Side-chain replacements in a nanobody directed at a Tolumonas PqqD family protein

The target, a PqqD family protein from Tolumonas, has the sequence: MFLVRNPDVPSTEMKGEHVVMDLVSGKYFSLQGTAGVIWQLLSSPHTEAELVTKLAQQYQLDEANCYHDTHPFLEQLLAKGLIVQRD

The starting nanobody (VHH) has the sequence: EVQLQASGGGLVQAGGSLRLSCAASGRTSSINVVAWFRQAPGKEREFVTAIDPSLGFISYTDSVKGRFTISRDNAKNTVYLEMNSLKPEDTAVYYCATPKKPPNPFAFSPEDYDYWGQGTQVTVSS

Predicted complex (target, then binder):
């Protein structure tokens, strides 16, 4: 099960900051830090396990703790339609 | 056990700028998300912006895009709202708030927030 950005959701990058426009909710988002890295990685399809492994390696974190912090955010991105699942 | 104090409101002409502050005190170690809401006369409180510094996530309502900037000074436990290019439609009492429950970065309703500061009036004349 792969996760990837919704191609219908526009975003731009400047100096590691991603600005994401969600026209459905009438909100826009600035993604930096961990959120920015996740958004960058999801420019191509990843499984959640691949994301967690890359984040844990990049930040030198325990994978279980990284999953615990990352999973709710990914579920919200998916629920809001900012990212989508691909098989 | 968290106390929030919003300040920095005032009267400005359209096109002007203001900087609002939300200072936190008490048990501030539990504060992860801080949001700004506003309430115009006769309207419900509406979401303006929120910051989750642990994720590096900031959200804004579309109507303030490119005009408002939220930031946090970690050393002072203070969140700022820089408001530029102000319009008469921005006239409202502005409130800052933080949730008691674990933060949800997509919490855009007042019901998602448990601790509220006193409001600060922003009036933008045409």
């Amino acid at each position: 099960m792969f996760l990837v950005r919704n191609p219908d959701v526009p975003s731009t990058e400047m100096k590691g900051e991603h600005v994401v426009m969600d026209l459905v909710s009438g909100k826009y988002f600035s993604l930096q830090g961990t959120a920015g890295v996740i958004w960058q990685l999801l420019s191509s399809p990843h499984t959640e396990a691949e994301l967690v492994t890359k984040l844990a390696q990049q930040y030198q974190l325990d994978e279980a703790n990284c999953y615990h912090d990352t999973h709710p955010f990914l579920e919200q991105l998916l629920a809001k339609g900012l990212i989508v699942q691909r098989d | 056990e968290v106390q929030l104090q919003a300040s920095g409101g005032g009267l400005v002409q359209a096109g002007g700028s203001l900087r609002l502050s939300c200072a936190a005190s008490g048990r501030t170690s539990s504060i992860n998300v801080v949001a700004w809401f506003r309430q115009a006369p006769g309207k419900e409180r509406e979401f303006v912006t929120a910051i989750d510094p642990s994720l590096g996530f900031i959200s804004y309502t579309d109507s303030v895009k490119g005009r408002f900037t939220i930031s946090r000074d970690n050393a002072k436990n203070t969140v700022y709202l820089e408001m530029n290019s102000l319009k008469p439609e921005d006239t409202a009492v502005y409130y800052c708030a933080t949730p008691k429950k674990p933060p949800n970065p997509f919490a855009f309703s007042p019901e998602d927030y448990d601790y509220w500061g006193q409001g600060t009036q922003v009036t933008v004349s045409s």

The site comprises a target strand and loop running from Gly26 to Gly33, and a helical surface bearing Thr34, Ala35, Phe73, Gln76, Leu77 and Lys80. The binder's CDR2 and adjoining framework follow the strand through backbone hydrogen bonds, while CDR3 lies against target Phe29 and its neighbours. Residues are numbered sequentially along each chain, not by an antibody scheme.

All structures here are modelled, so every effect on binding is a prediction rather than a measurement. Each design makes one replacement in the template, the best design up to that point.

The first design changes proline 105 to alanine in CDR3 and gives a large predicted loss. Pro105 only grazes target Phe73, yet the alanine variant cannot be placed reliably on the target. So light a contact hardly explains the result; the proline ring may instead hold the loop in shape.

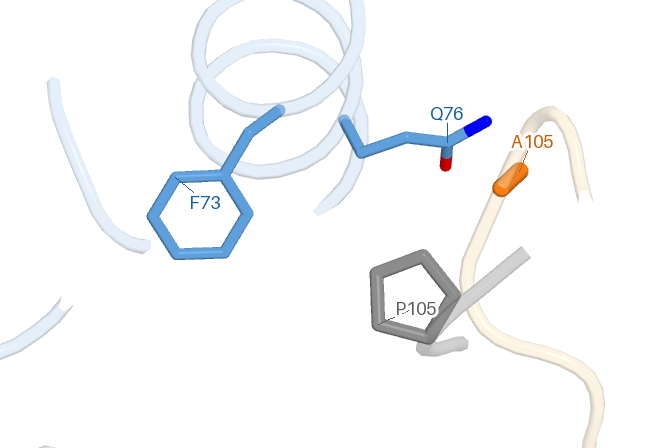
Proline 105 (gray) to alanine (orange), overlaid on the earlier pose, with target Phe73 and Gln76 (blue). Each close-up shows one of several predicted models, with close polar atoms joined by dashes; some don't hold up in repeat predictions, and the text doesn't count them.

Changing glycine 56 to arginine in CDR2 makes the modelled interaction much weaker. Gly56 forms a backbone hydrogen bond with target Gln32, whereas the variant has no dependable binding mode. A long side chain probably lacks room where the two backbones meet.

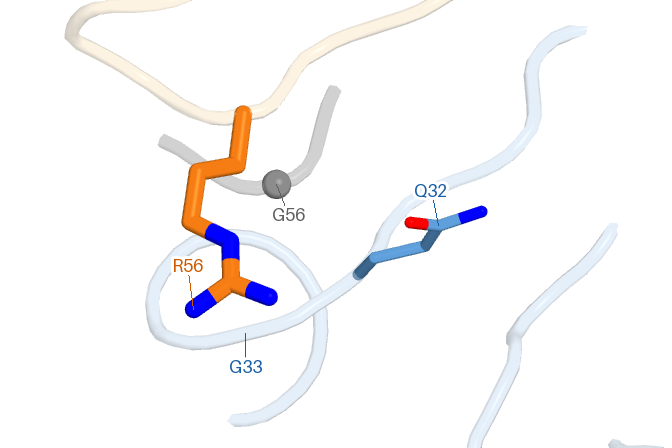
Glycine 56 to arginine, beside target Gln32 and Gly33.

In CDR3, phenylalanine 106 to threonine is predicted to be highly damaging. The original ring rests against target Phe29, Gln76, Lys80 and Leu82. With threonine the complex is uncertain, plausibly because a short, polar side chain cannot span this largely nonpolar patch.

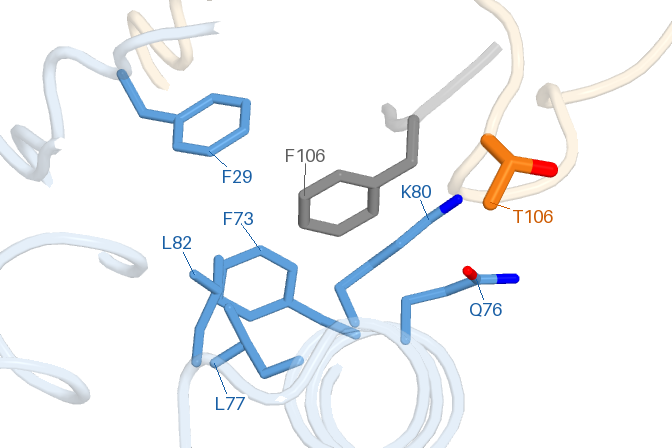
Phenylalanine 106 to threonine, overlaid on the earlier pose, with target Phe29, Gln76, Lys80 and Leu82.

Leucine 55 to isoleucine, in CDR2, brings a predicted gain, and this design becomes the template. Both residues contact target Phe73 and bond to the backbone of Ala35, but isoleucine lacks leucine's backbone bond to Thr34. The contacts do not explain the gain, although branching nearer the backbone may suit the loop's shape.

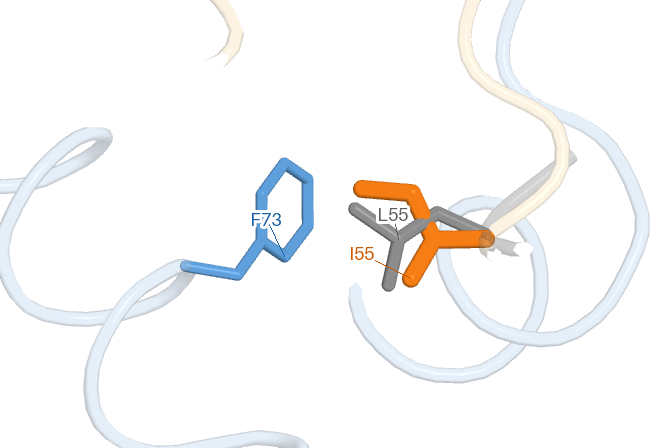
Leucine 55 to isoleucine, next to target Phe73.

On the Ile55 template, a design changing glycine 56 to aspartate is predicted to bind far more weakly. The backbone pairing with target Gln32 gives way to an ill-defined complex. Aspartate and arginine carry opposite charges, so size or backbone geometry is a likelier cause than charge.

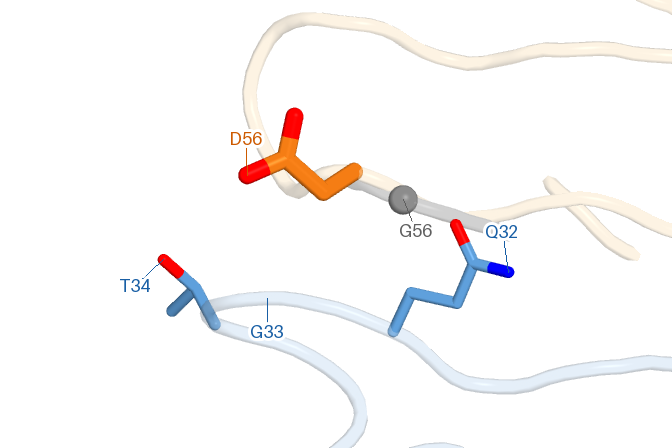
Glycine 56 to aspartate, with target Gln32, Gly33 and Thr34.

Glycine 56 to valine produces a large predicted loss. No reliable arrangement emerges in which to trace the bond to target Gln32. Valine is neutral and nonpolar, which supports the inference that this position needs glycine's smallness or conformational freedom.

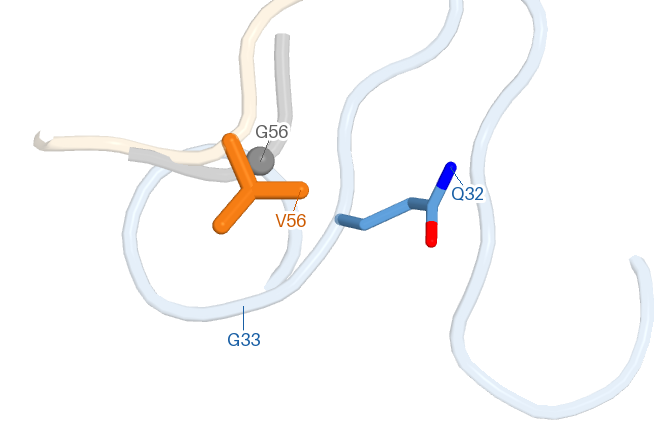
Glycine 56 to valine, near target Gln32 and Gly33.

The neighbouring CDR2 replacement, phenylalanine 57 to tyrosine, makes the modelled interaction far weaker. Phe57 sits among target Phe29, Leu31 and Phe73, while the variant's placement is unresolved. The added hydroxyl lengthens the side chain and may push a polar group into a hydrophobic pocket with no space for it.

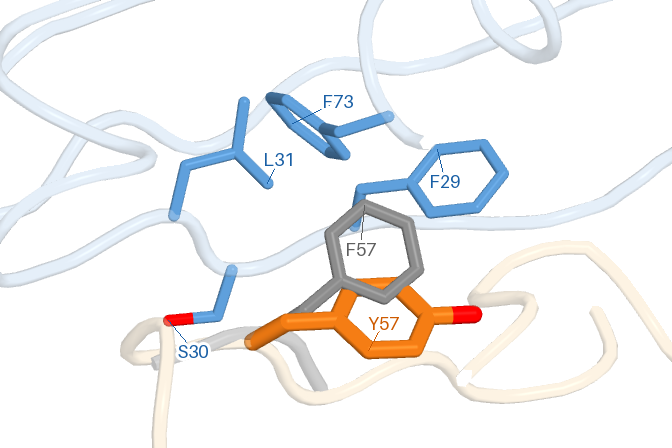
Phenylalanine 57 to tyrosine, among target Phe29, Leu31 and Phe73.

Changing proline 105 to aspartate is predicted to be severely damaging. Proline's glancing contact with target Phe73 is again exchanged for an uncertain complex. Alanine and aspartate both release the backbone restraint that proline imposes, which points to a structural role within CDR3.

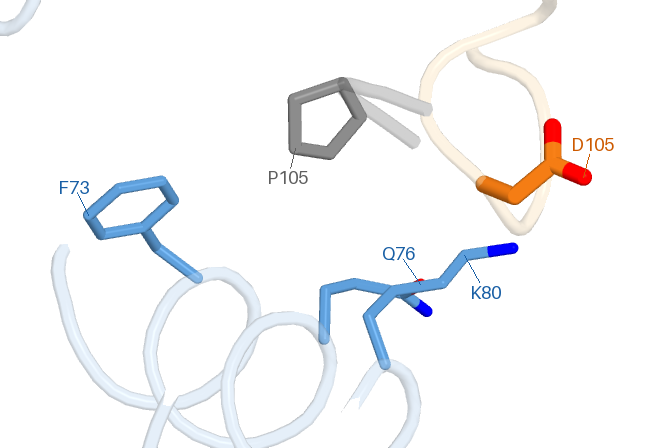
Proline 105 to aspartate, overlaid on the earlier pose, with target Phe73, Gln76 and Lys80.

With phenylalanine 106 changed to aspartate, the nanobody is predicted to bind much more weakly, and it finds no settled position. A carboxylate could in principle pair with target Lys80, but that prospect apparently cannot offset removing the ring from Phe29 and Leu82.

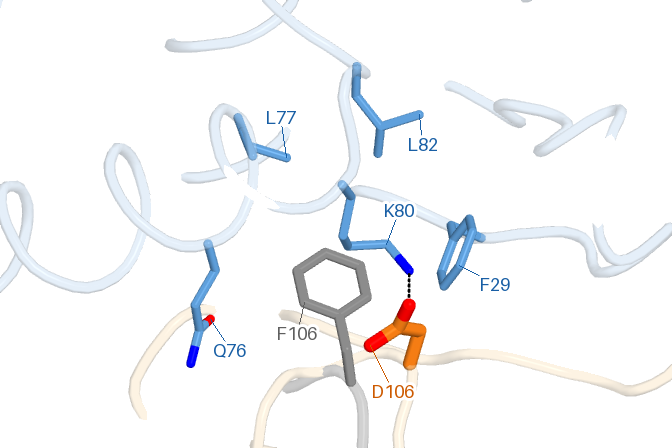
Phenylalanine 106 to aspartate, facing target Phe29, Gln76, Lys80 and Leu82.

Serine 59 to phenylalanine, at the end of CDR2, results in a large predicted loss. Ser59 touches target Phe29, between binder residues that bond to the target strand, and the variant yields no trustworthy complex. Aromatic rings can stack, but here a bulky one more likely forces the paired backbones apart.

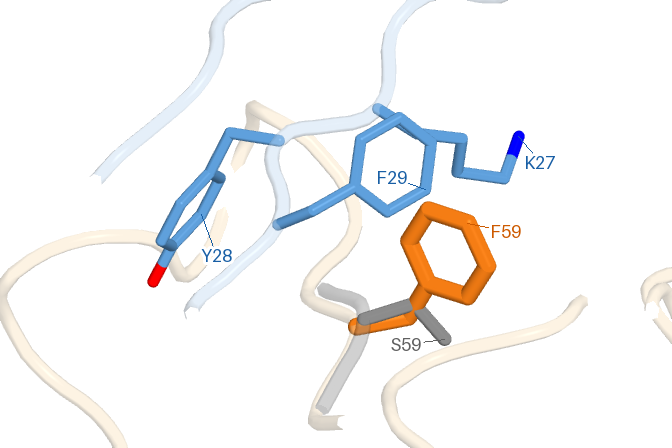
Serine 59 to phenylalanine, overlaid on the earlier pose, with target Lys27, Tyr28 and Phe29.

When phenylalanine 106 is changed to glycine, the modelled interaction gets much weaker. No side chain remains to meet target Phe29, Gln76, Lys80 and Leu82, and the binding mode is unclear. Since glycine adds neither bulk nor charge, the missing ring is the likely problem common to glycine, threonine and aspartate.

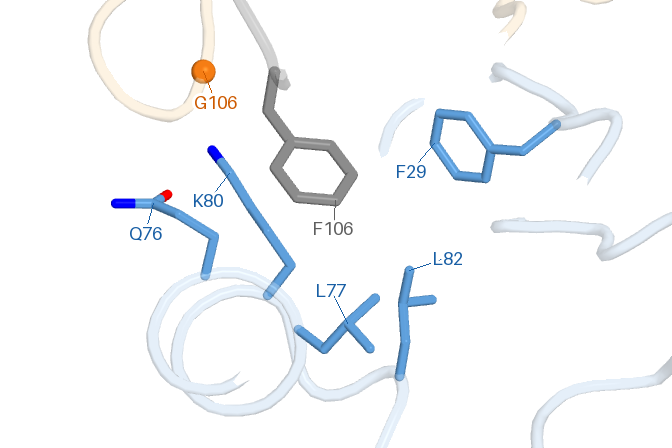
Phenylalanine 106 to glycine, overlaid on the earlier pose, with target Phe29, Gln76, Lys80 and Leu82.

Phenylalanine 57 to valine gives a large predicted gain and joins Ile55 in the template. Valine keeps the contacts with target Leu31 and Phe73 and gives up Phe29. Elsewhere, binder Ile55 now rests against target Thr34 and Ala35, and the backbone of binder Pro103 forms a hydrogen bond to target Gln76. A compact hydrophobic residue appears to let both CDR2 and CDR3 settle closer to the helical surface.

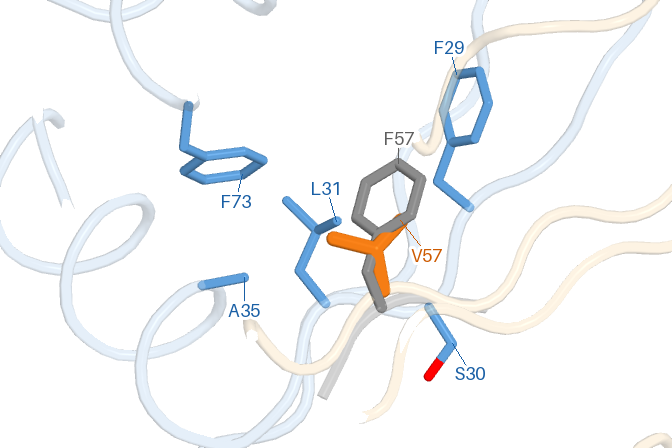
Phenylalanine 57 to valine, with target Phe29, Leu31, Ala35 and Phe73.

Changing isoleucine 55 to histidine is predicted to be advantageous, so the template now carries His55 and Val57. Histidine retains the backbone bond to target Ala35 and the contact with Phe73, but not isoleucine's packing against Thr34 and Ala35. Binder Pro105 also parts from target Phe73, and binder Phe106 from target Gln76. These losses do not account for a gain, though the imidazole ring may be a better partner for aromatic Phe73.

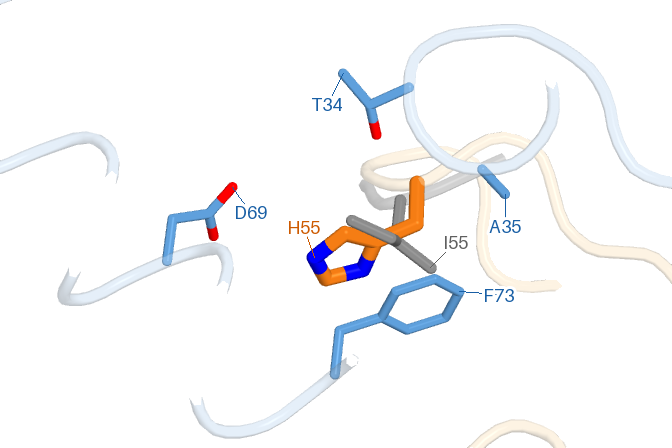
Isoleucine 55 to histidine, near target Thr34, Ala35, Asp69 and Phe73.

Returning valine 57 to phenylalanine in this template causes a large predicted loss. The ring reaches target Phe29 and Ala35 as well as Leu31 and Phe73; binder His55 gains a hydrogen bond to the backbone of target Asp69, and binder Pro105 meets target Phe73 and Gln76. However, binder Pro103 loses its bond to target Gln76, and binder Phe106 loses both its contact with target Phe73 and its backbone bond to Lys80. The larger residue seems to gain local contacts at the cost of how CDR3 is seated, and Val57 stays.

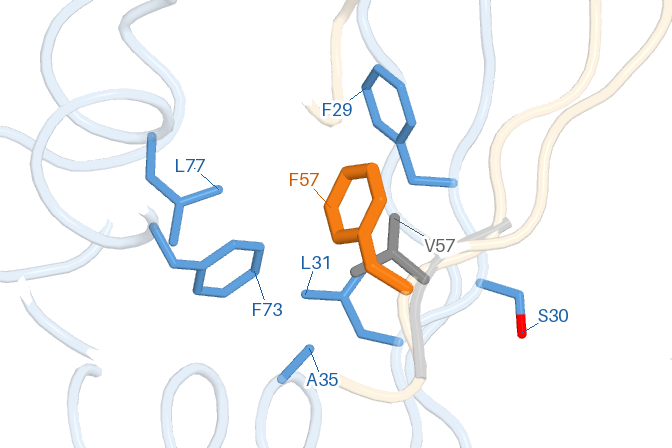
Valine 57 to phenylalanine, among target Phe29, Leu31, Ala35, Phe73 and Leu77.

A design changing phenylalanine 106 to tryptophan is predicted to bind far more weakly. Tryptophan preserves the contacts with target Phe29, Phe73, Leu77, Lys80 and Leu82, keeps the backbone bond to Lys80, and adds a contact with Gln76. Yet binder Asn104 separates from target Gln76, and binder Phe108 from target Lys80. The larger indole may displace its neighbours in the loop, suggesting an upper limit on size here.

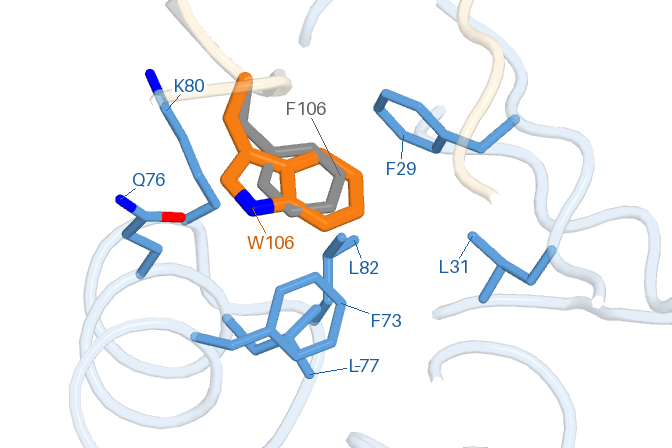
Phenylalanine 106 to tryptophan, with target Phe29, Phe73, Gln76, Leu77, Lys80 and Leu82.

Glycine 56 to glutamine is predicted to be strongly damaging. Gly56 still bonds to the backbone of target Gln32 in the template, whereas the variant cannot be positioned with any certainty. Even a flexible, neutral side chain seems incompatible with this close approach.

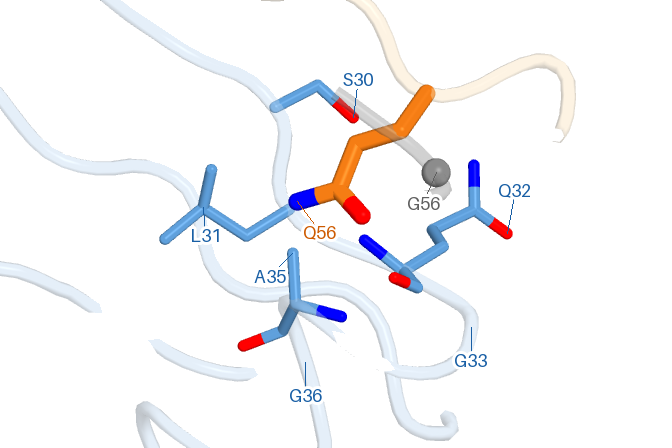
Glycine 56 to glutamine, overlaid on the earlier pose, with target Leu31, Gln32, Gly33 and Ala35.

With histidine 55 changed to glutamine, the modelled interaction gets weaker, and His55 is retained. The backbone bond to target Ala35 and the contact with Phe73 persist, and binder Phe106 regains target Gln76, so the contacts leave the loss unexplained. Glutamine is polar like histidine but has no ring, which is consistent with an aromatic contribution beside Phe73.

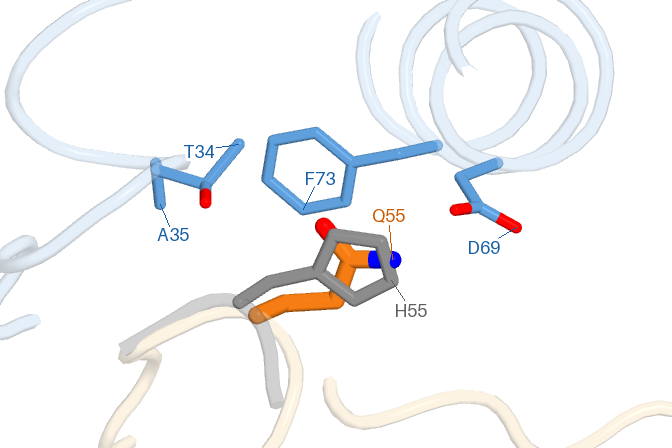
Histidine 55 to glutamine, near target Thr34, Ala35, Asp69 and Phe73.

The best design overall combines leucine 55 to histidine with phenylalanine 57 to valine. Its interface is modelled with confidence, and it is predicted to bind much more tightly than the starting nanobody.

Its sequence is: EVQLQASGGGLVQAGGSLRLSCAASGRTSSINVVAWFRQAPGKEREFVTAIDPSHGVISYTDSVKGRFTISRDNAKNTVYLEMNSLKPEDTAVYYCATPKKPPNPFAFSPEDYDYWGQGTQVTVSS

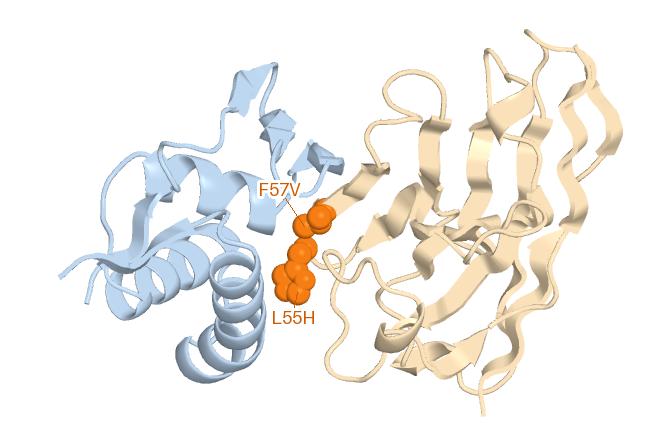
The final complex, with the target pale blue, the binder pale orange, and the His55 and Val57 side chains as orange spheres.

The predictions favor a binder whose backbone follows the target closely, with binder Gly56, Ile58, Tyr60 and Asp62 bonding to target Gln32, Ser30, Tyr28 and Gly26, respectively. Within CDR2 they favor histidine at 55 beside target Phe73, glycine at 56, a compact hydrophobic valine at 57 against target Leu31 and Phe73, and the small serine at 59. In CDR3 they favor proline at 105, probably for loop shape, and phenylalanine at 106 to cover the patch formed by target Phe29, Phe73, Leu77, Lys80 and Leu82.

They disfavor every side chain tried at 56, aromatic bulk at 57 or 59, removal of Pro105, and either small residues or tryptophan at 106. Added contacts alone do not ensure a predicted gain: this target appears to prefer side chains sized so that CDR2 and CDR3 can both sit against it at once.